Our target is a helix-turn-helix domain-containing protein from Lachnospiraceae, or possibly one domain of it. The site spans a helical face and a neighboring pair of strands joined by a short loop.

Target sequence: MPQTSHPISSDQEHAVLTVLSVADVAEYLCVGKNRVYELLNTGKLKGFRIGVAWKISQVALEAYILDASKL

Starting antibody Fv: VH: EVQLVQSGAEVKKPGESLRISCKGSGYEDDDSYDEWVRQMPGKGLEWMGDILLLAGITNYSPSFQGHVTISADKSISTAYLQWSSLKASDTAMYYCARIEVGKNTGMHYWGQGTLVTVSS VL: DIVMTQTPLSLPVTPGEPASISCKSSQSLLHKLFQLELLTWYLQKPGQSPQLLIYWASNRDSGVPDRFSGSGSGTDFTLKISRVEAEDVGVYYCQNGGVGHFTFGQGTKLEIK

This is the structural model for those sequences.
Amino acid sequence: MPQTSHPISSDQEHAVLTVLSVADVAEYLCVGKNRVYELLNTGKLKGFRIGVAWKISQVALEAYILDASKL
Amino acid sequence: EVQLVQSGAEVKKPGESLRISCKGSGYEDDDSYDEWVRQMPGKGLEWMGDILLLAGITNYSPSFQGHVTISADKSISTAYLQWSSLKASDTAMYYCARIEVGKNTGMHYWGQGTLVTVSS
Amino acid sequence: DIVMTQTPLSLPVTPGEPASISCKSSQSLLHKLFQLELLTWYLQKPGQSPQLLIYWASNRDSGVPDRFSGSGSGTDFTLKISRVEAEDVGVYYCQNGGVGHFTFGQGTKLEIK
């Protein structure tokens, strides 16, 4: 389970309430942090910054996974 | 204790190239940004740009984009600031600083500064 | 880029008296999702490298005396020193820490009069 920054309000809206760090995404995708930074830098994974730290909504991560899974 | 040690002062002529360095020691996390800050004589601080040591990703201030190159060798915890052709207006004190991504505060660690003098 | 404007640019003070420095940003520094004001304060003492004082508008860095306090929100920020000491002389800078491009204010030189 990715580490969440916010309380999850309901099962049906889980993605809007969860904000992940680069470390969380790296763990979830089973890749190194440098790969996650590359995905963010190229825009393939959508994220936003607070100071120097990237944050990724669970919705953005799921969108990336869905897009990357299509052939 | 994290310490940042910069390379020594430089006296150069216009048109010469130069690379200065900022080496970290002590407990270090390569998920950190190395920041470069210029201070012209008698003037304030100017952010030049940075590099994420872990992934080598750079960000430049628009004022410095294309004028300097920022690079790093994370295996020795060292960042570099480089000019291909110095100008007299590059005369300044250059500081490095470091921000750990996990703490995400301001620039807590600072190097001692490298004085660069460019004159004919 | 976000322009950071400090006032005053020069601040003579008597030891033991309070001091106040204003910093205004051209855009809001509030991160609405986390309710953080991404404003940082530094002190550069004569002949020294800058040192971090306050991050996220009001949080003192480790080792910074509690006579220093930061406040403000949005575009208007203030650094206060409750009782100025001789060691507080130097130039104070505010910094936008919000977007990927940091910018500094012009600096406020605090001097003993």

Binder residues carry H: for heavy chain or L: for light, numbered sequentially along each chain; unprefixed residues are the target's. Every structure and binding effect here is computed and would need experimental confirmation.

At the start, CDR-H1 and CDR-H2 meet the helical face around K33 and Y37. CDR-L1 covers F48 and I50, while CDR-H3 reaches V52 and A53.

## Candidate 1: L:L33I

We begin with L:L33I, in CDR-L1, where the leucine rests against F48. The computed result is essentially unaltered binding. Isoleucine keeps that contact, so either hydrophobic shape seems to serve. We keep the starting design.

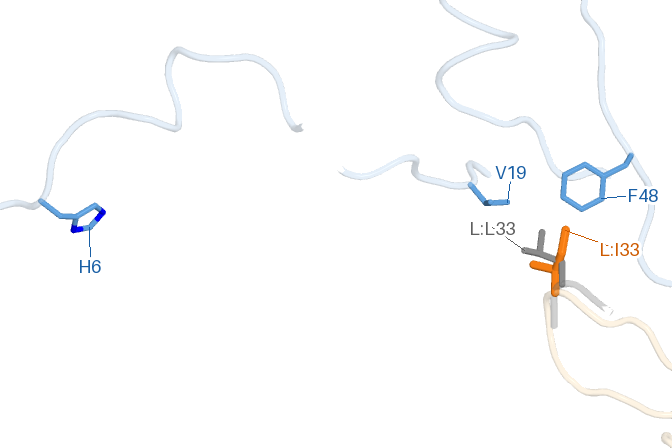
L:L33I beside target H6, V19 and F48, with the old side chain gray, the new one orange and target residues blue. Each close-up shows one of several predicted models, with close polar atoms joined by dashes; a bond that most other predictions lack is treated as absent in the text.

## Candidate 2: L:G98L

L:G98L replaces a CDR-L3 glycine that just grazes G51. Relative to the starting design, it greatly weakens the predicted association. The complex cannot be modelled reliably; perhaps the loop needs glycine's small size or flexibility. We leave it behind.

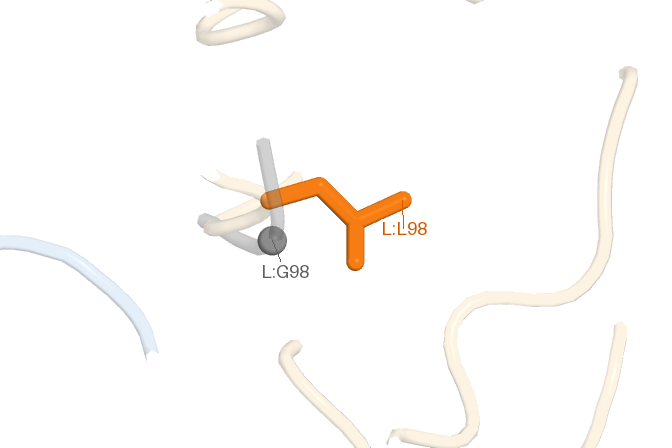
L:G98L laid onto the earlier design's pose, with no target residue close enough to draw.

## Candidate 3: H:I57V

H:I57V shortens a CDR-H2 isoleucine lying against Y37 and N41. This substitution reduces predicted affinity. No dependable pose emerges, so we can only suspect that valine covers the helix less well. Isoleucine stays.

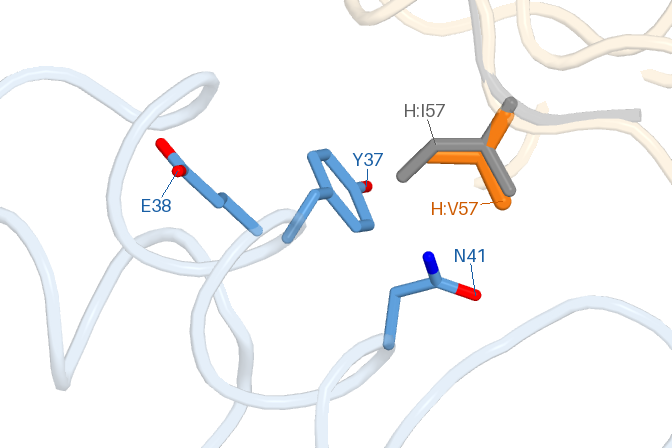
H:I57V beside target Y37, E38 and N41.

## Candidate 4: L:V99E

L:V99E puts a negative charge into CDR-L3, replacing a valine with no consistent target contact. It is a predicted gain for binding.

The glutamate only brushes R49 and G51, but look at its surroundings. L:G98 and L:G100 now form backbone-to-backbone hydrogen bonds with G51, and H:Y33 hydrogen-bonds to R49. An acid near that arginine may help the loop settle against the target. This becomes the best design so far.

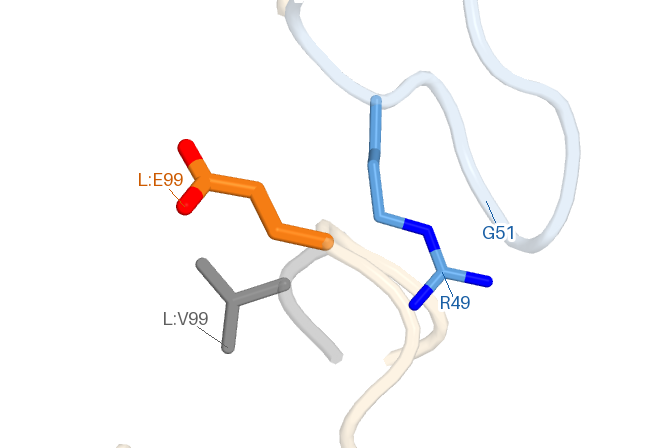
L:V99E beside target R49 and G51.

## Candidate 5: L:G98L

We try L:G98L on this background, where the glycine bonds to the backbone of G51. The computation gives weaker binding. Leucine loses that bond and finds no lasting contact, although L:H31 gains a hydrogen bond to the R49 backbone. Glycine probably permits a loop shape that leucine disfavors, and we retain it.

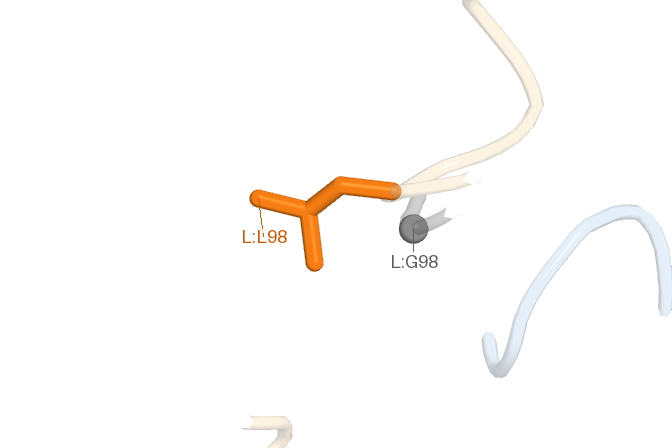
L:G98L, with no target residue close enough to draw.

## Candidate 6: L:G100A

L:G100A adds a methyl group to the other glycine bonded to G51. Relative to the best design so far, it weakens the predicted association.

Alanine merely skims R49. The bond to G51 goes, as does the one from H:Y33 to R49, while L:H31 gains one to the R49 backbone. Even a methyl appears to disturb this close fit, so glycine stays.

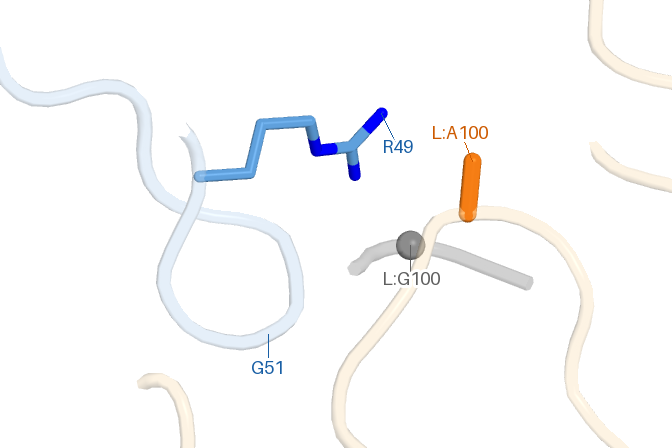
L:G100A beside target R49 and G51.

## Candidate 7: H:T105S

H:T105S removes a methyl from a CDR-H3 threonine that makes no regular contact with the target. The substitution lowers predicted affinity. Serine makes none either, and L:G97 actually gains a backbone hydrogen bond with G51. The contacts don't explain this loss. We keep threonine.

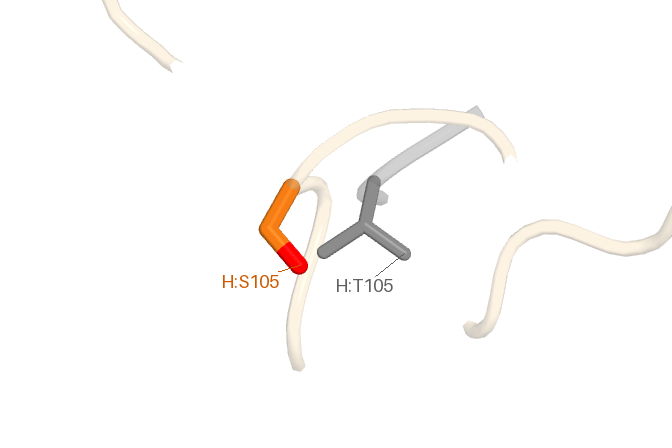
H:T105S, with no target residue close enough to draw.

## Candidate 8: H:Y33I

H:Y33I changes the CDR-H1 tyrosine that hydrogen-bonds to R49 and leans on V52. It is a large predicted loss for binding, with no trustworthy pose. Isoleucine has neither the hydroxyl nor the broad ring, so it plausibly cannot do both jobs. Tyrosine stays.

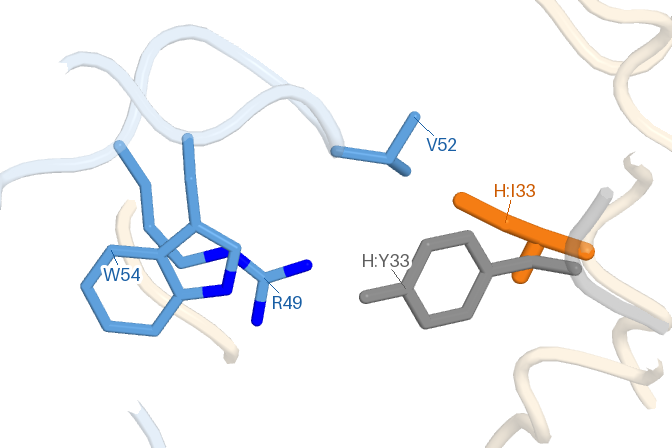
H:Y33I laid onto the earlier design's pose, near target R49, V52 and W54.

## Candidate 9: L:L38K

L:L38K brings a positive charge to CDR-L1, where leucine sits against I50. We compute much weaker binding, and the placement of the antibody becomes uncertain. Burying a charge against hydrophobic I50 would be costly, and nearby R49 may add repulsion. We discard the substitution.

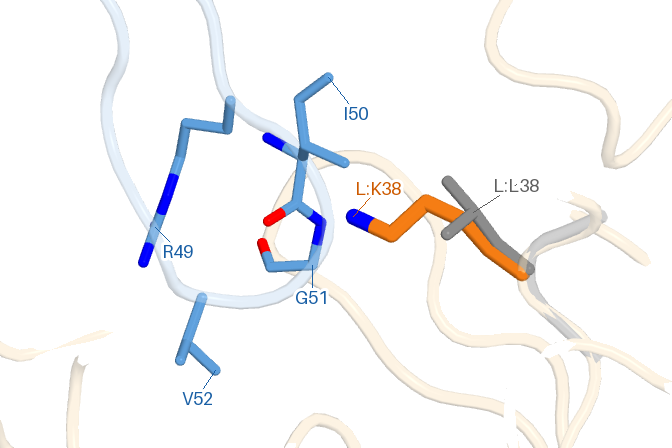
L:L38K laid onto the earlier design's pose, near target R49, I50, G51 and V52.

## Candidate 10: H:V101Y

H:V101Y enlarges the CDR-H3 valine that touches A53. Against the best design so far, it sharply weakens the predicted association. We get no reliable structure to inspect, but a ring may simply be too large for this space. Valine remains.

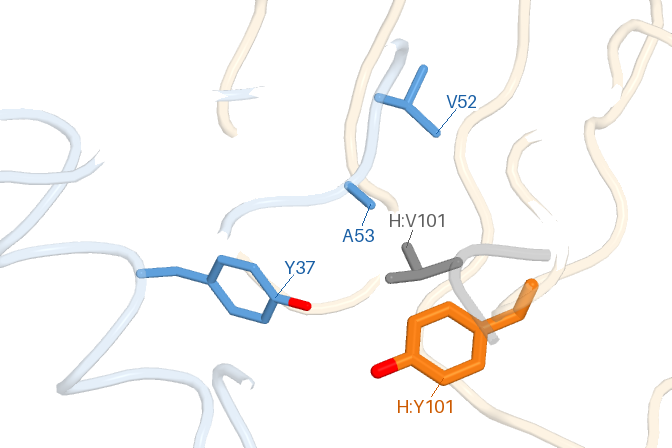
H:V101Y beside target Y37, V52 and A53.

## Candidate 11: H:G102E

One position along, H:G102E replaces a glycine with no persistent target contact. This substitution enhances predicted affinity. Glutamate has no persistent contact either, so direct interactions offer no explanation. It might restrain the loop, or be drawn from a distance toward the site's basic residues. We carry it forward alongside L:V99E.

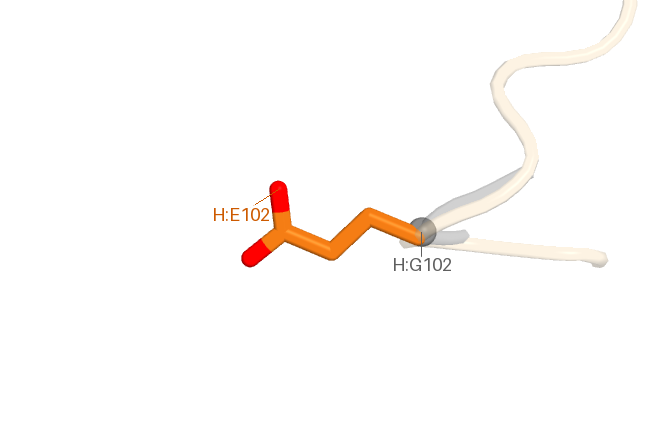
H:G102E, with no target residue close enough to draw.

## Candidate 12: H:N104S and L:G98S

Here we combine H:N104S and L:G98S. The CDR-H3 asparagine hydrogen-bonds to the backbones of I50 and V52, and the glycine to that of G51. Together, the substitutions are a large predicted loss.

H:S104 keeps the bond to I50 but not V52, and L:S98 loses its hold on G51. Both changes plausibly loosen the grip on the target's loop, though we cannot divide the cost between them. Neither is kept.

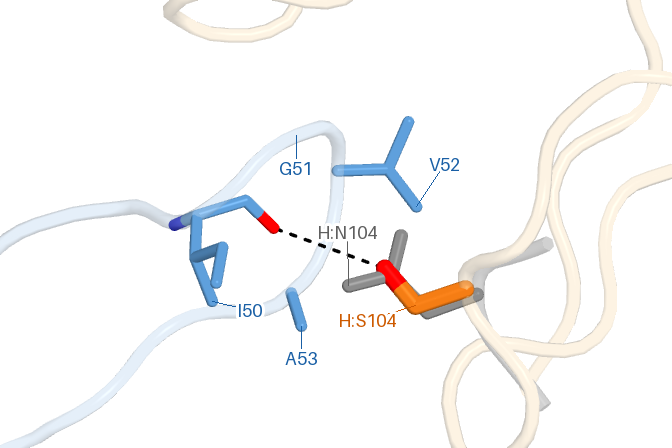
H:N104S beside target I50, G51, V52 and A53.

## Candidate 13: L:L33I and L:L38M

We pair L:L33I with L:L38M, changing the CDR-L1 leucines that touch F48 and I50, respectively. The computed result is tighter binding.

Each new side chain keeps its predecessor's partner. Flexible, uncharged methionine may mold to I50 without the penalty we suspected for lysine. L:L33I alone was about neutral, which hints at methionine, but that was on an earlier background and L:L38M is never tested alone. Both join the best design so far.

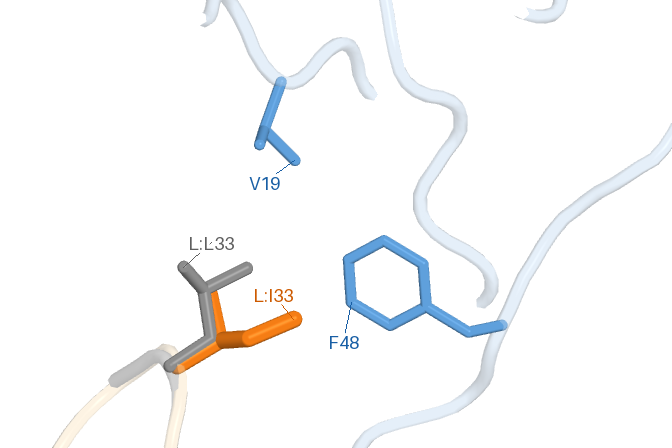
L:L33I beside target V19 and F48.

## Candidate 14: H:I57V

We return to H:I57V, with isoleucine still spanning Y37 and N41. Relative to the best design so far, it weakens the predicted association. This time we can see the contacts: valine keeps N41 but loses Y37. H:A55 now touches that tyrosine, apparently without compensating. The extra carbon seems to provide useful reach, so isoleucine stays.

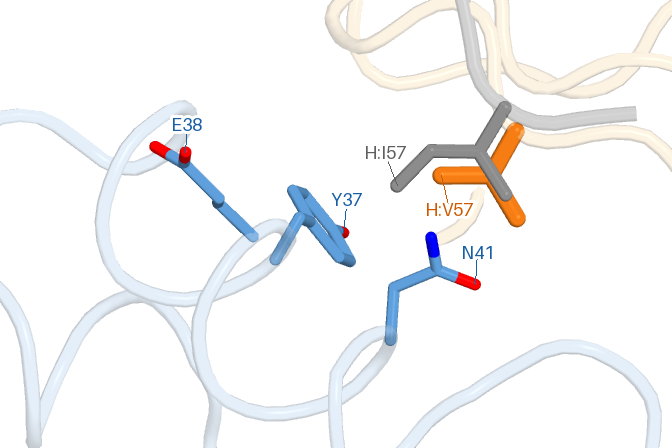
H:I57V beside target Y37, E38 and N41.

## Candidate 15: H:E28T

H:E28T removes a charge from CDR-H1, at a glutamate that does not consistently engage the target. The substitution is roughly neutral for predicted affinity. Threonine is similarly uninvolved, and a new touch between H:A55 and Y37 brings no clear benefit. This position probably contributes little, and we keep glutamate.

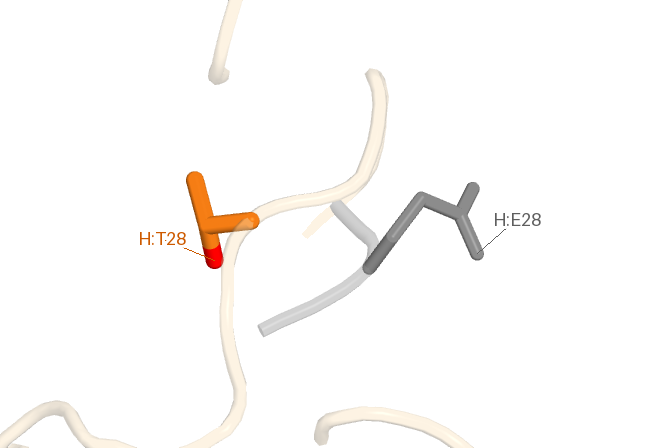
H:E28T, with no target residue close enough to draw.

## Candidate 16: H:K103R

H:K103R swaps one basic residue for another in CDR-H3, where lysine has no stable target partner. It is predicted to be about binding-neutral. Arginine preserves the charge and finds no stable partner either, which probably explains the similarity. Lysine stays.

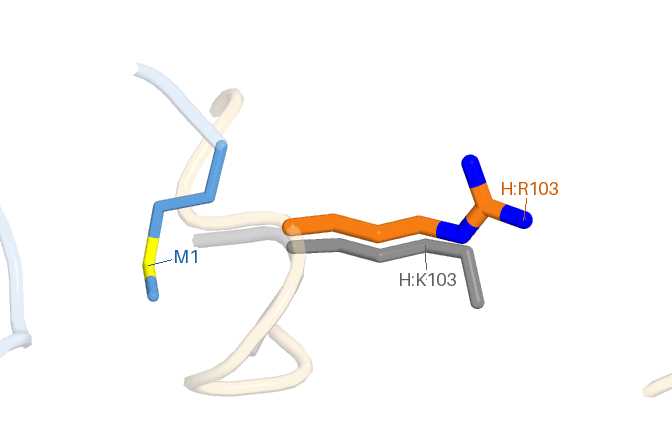
H:K103R beside target M1.

## What this target wants

The overall best is candidate 13, carrying L:V99E, H:G102E, L:L33I and L:L38M. Its interface is confidently modelled, and its predicted binding is far better than at the start.

Final design: VH: EVQLVQSGAEVKKPGESLRISCKGSGYEDDDSYDEWVRQMPGKGLEWMGDILLLAGITNYSPSFQGHVTISADKSISTAYLQWSSLKASDTAMYYCARIEVEKNTGMHYWGQGTLVTVSS VL: DIVMTQTPLSLPVTPGEPASISCKSSQSLLHKIFQLEMLTWYLQKPGQSPQLLIYWASNRDSGVPDRFSGSGSGTDFTLKISRVEAEDVGVYYCQNGGEGHFTFGQGTKLEIK

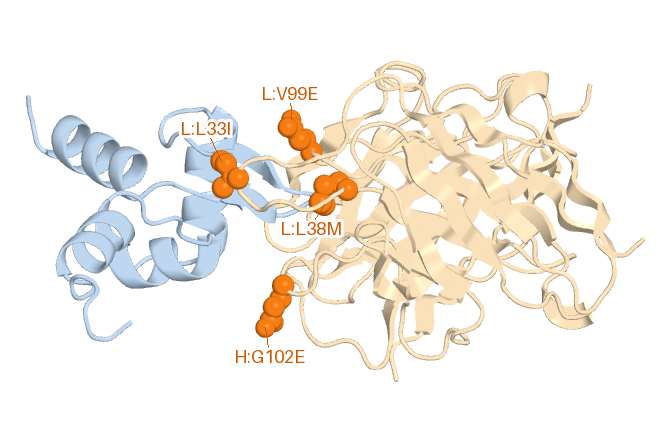
The whole final complex, with the target pale blue, the binder pale orange and side chains that differ from the start as orange spheres.

So what do the predictions favor? On the helix, they favor hydrophobic cover for Y37 from H:L52, H:L54 and a full-length H:I57. H:D31, which we never varied, adds a salt bridge to K33 and a hydrogen bond to Y37.

Over F48 and I50, they favor uncharged, mostly hydrophobic side chains: L:H31, L:I33, L:F34, L:L36 and L:M38. Beside A53 they favor compact H:V101, and at R49 and V52 the hydroxyl and ring of H:Y33.

Around G51, the modelled grip is on the target's backbone, through asparagine at H:104 and glycines at L:98 and L:100. Glutamate is favored at L:99 and H:102, although neither shows a salt bridge.

Finally, the predictions argue against adding side chains to those glycines, placing lysine against I50, putting tyrosine at H:101, replacing H:Y33 with isoleucine, or trimming H:I57 or H:T105.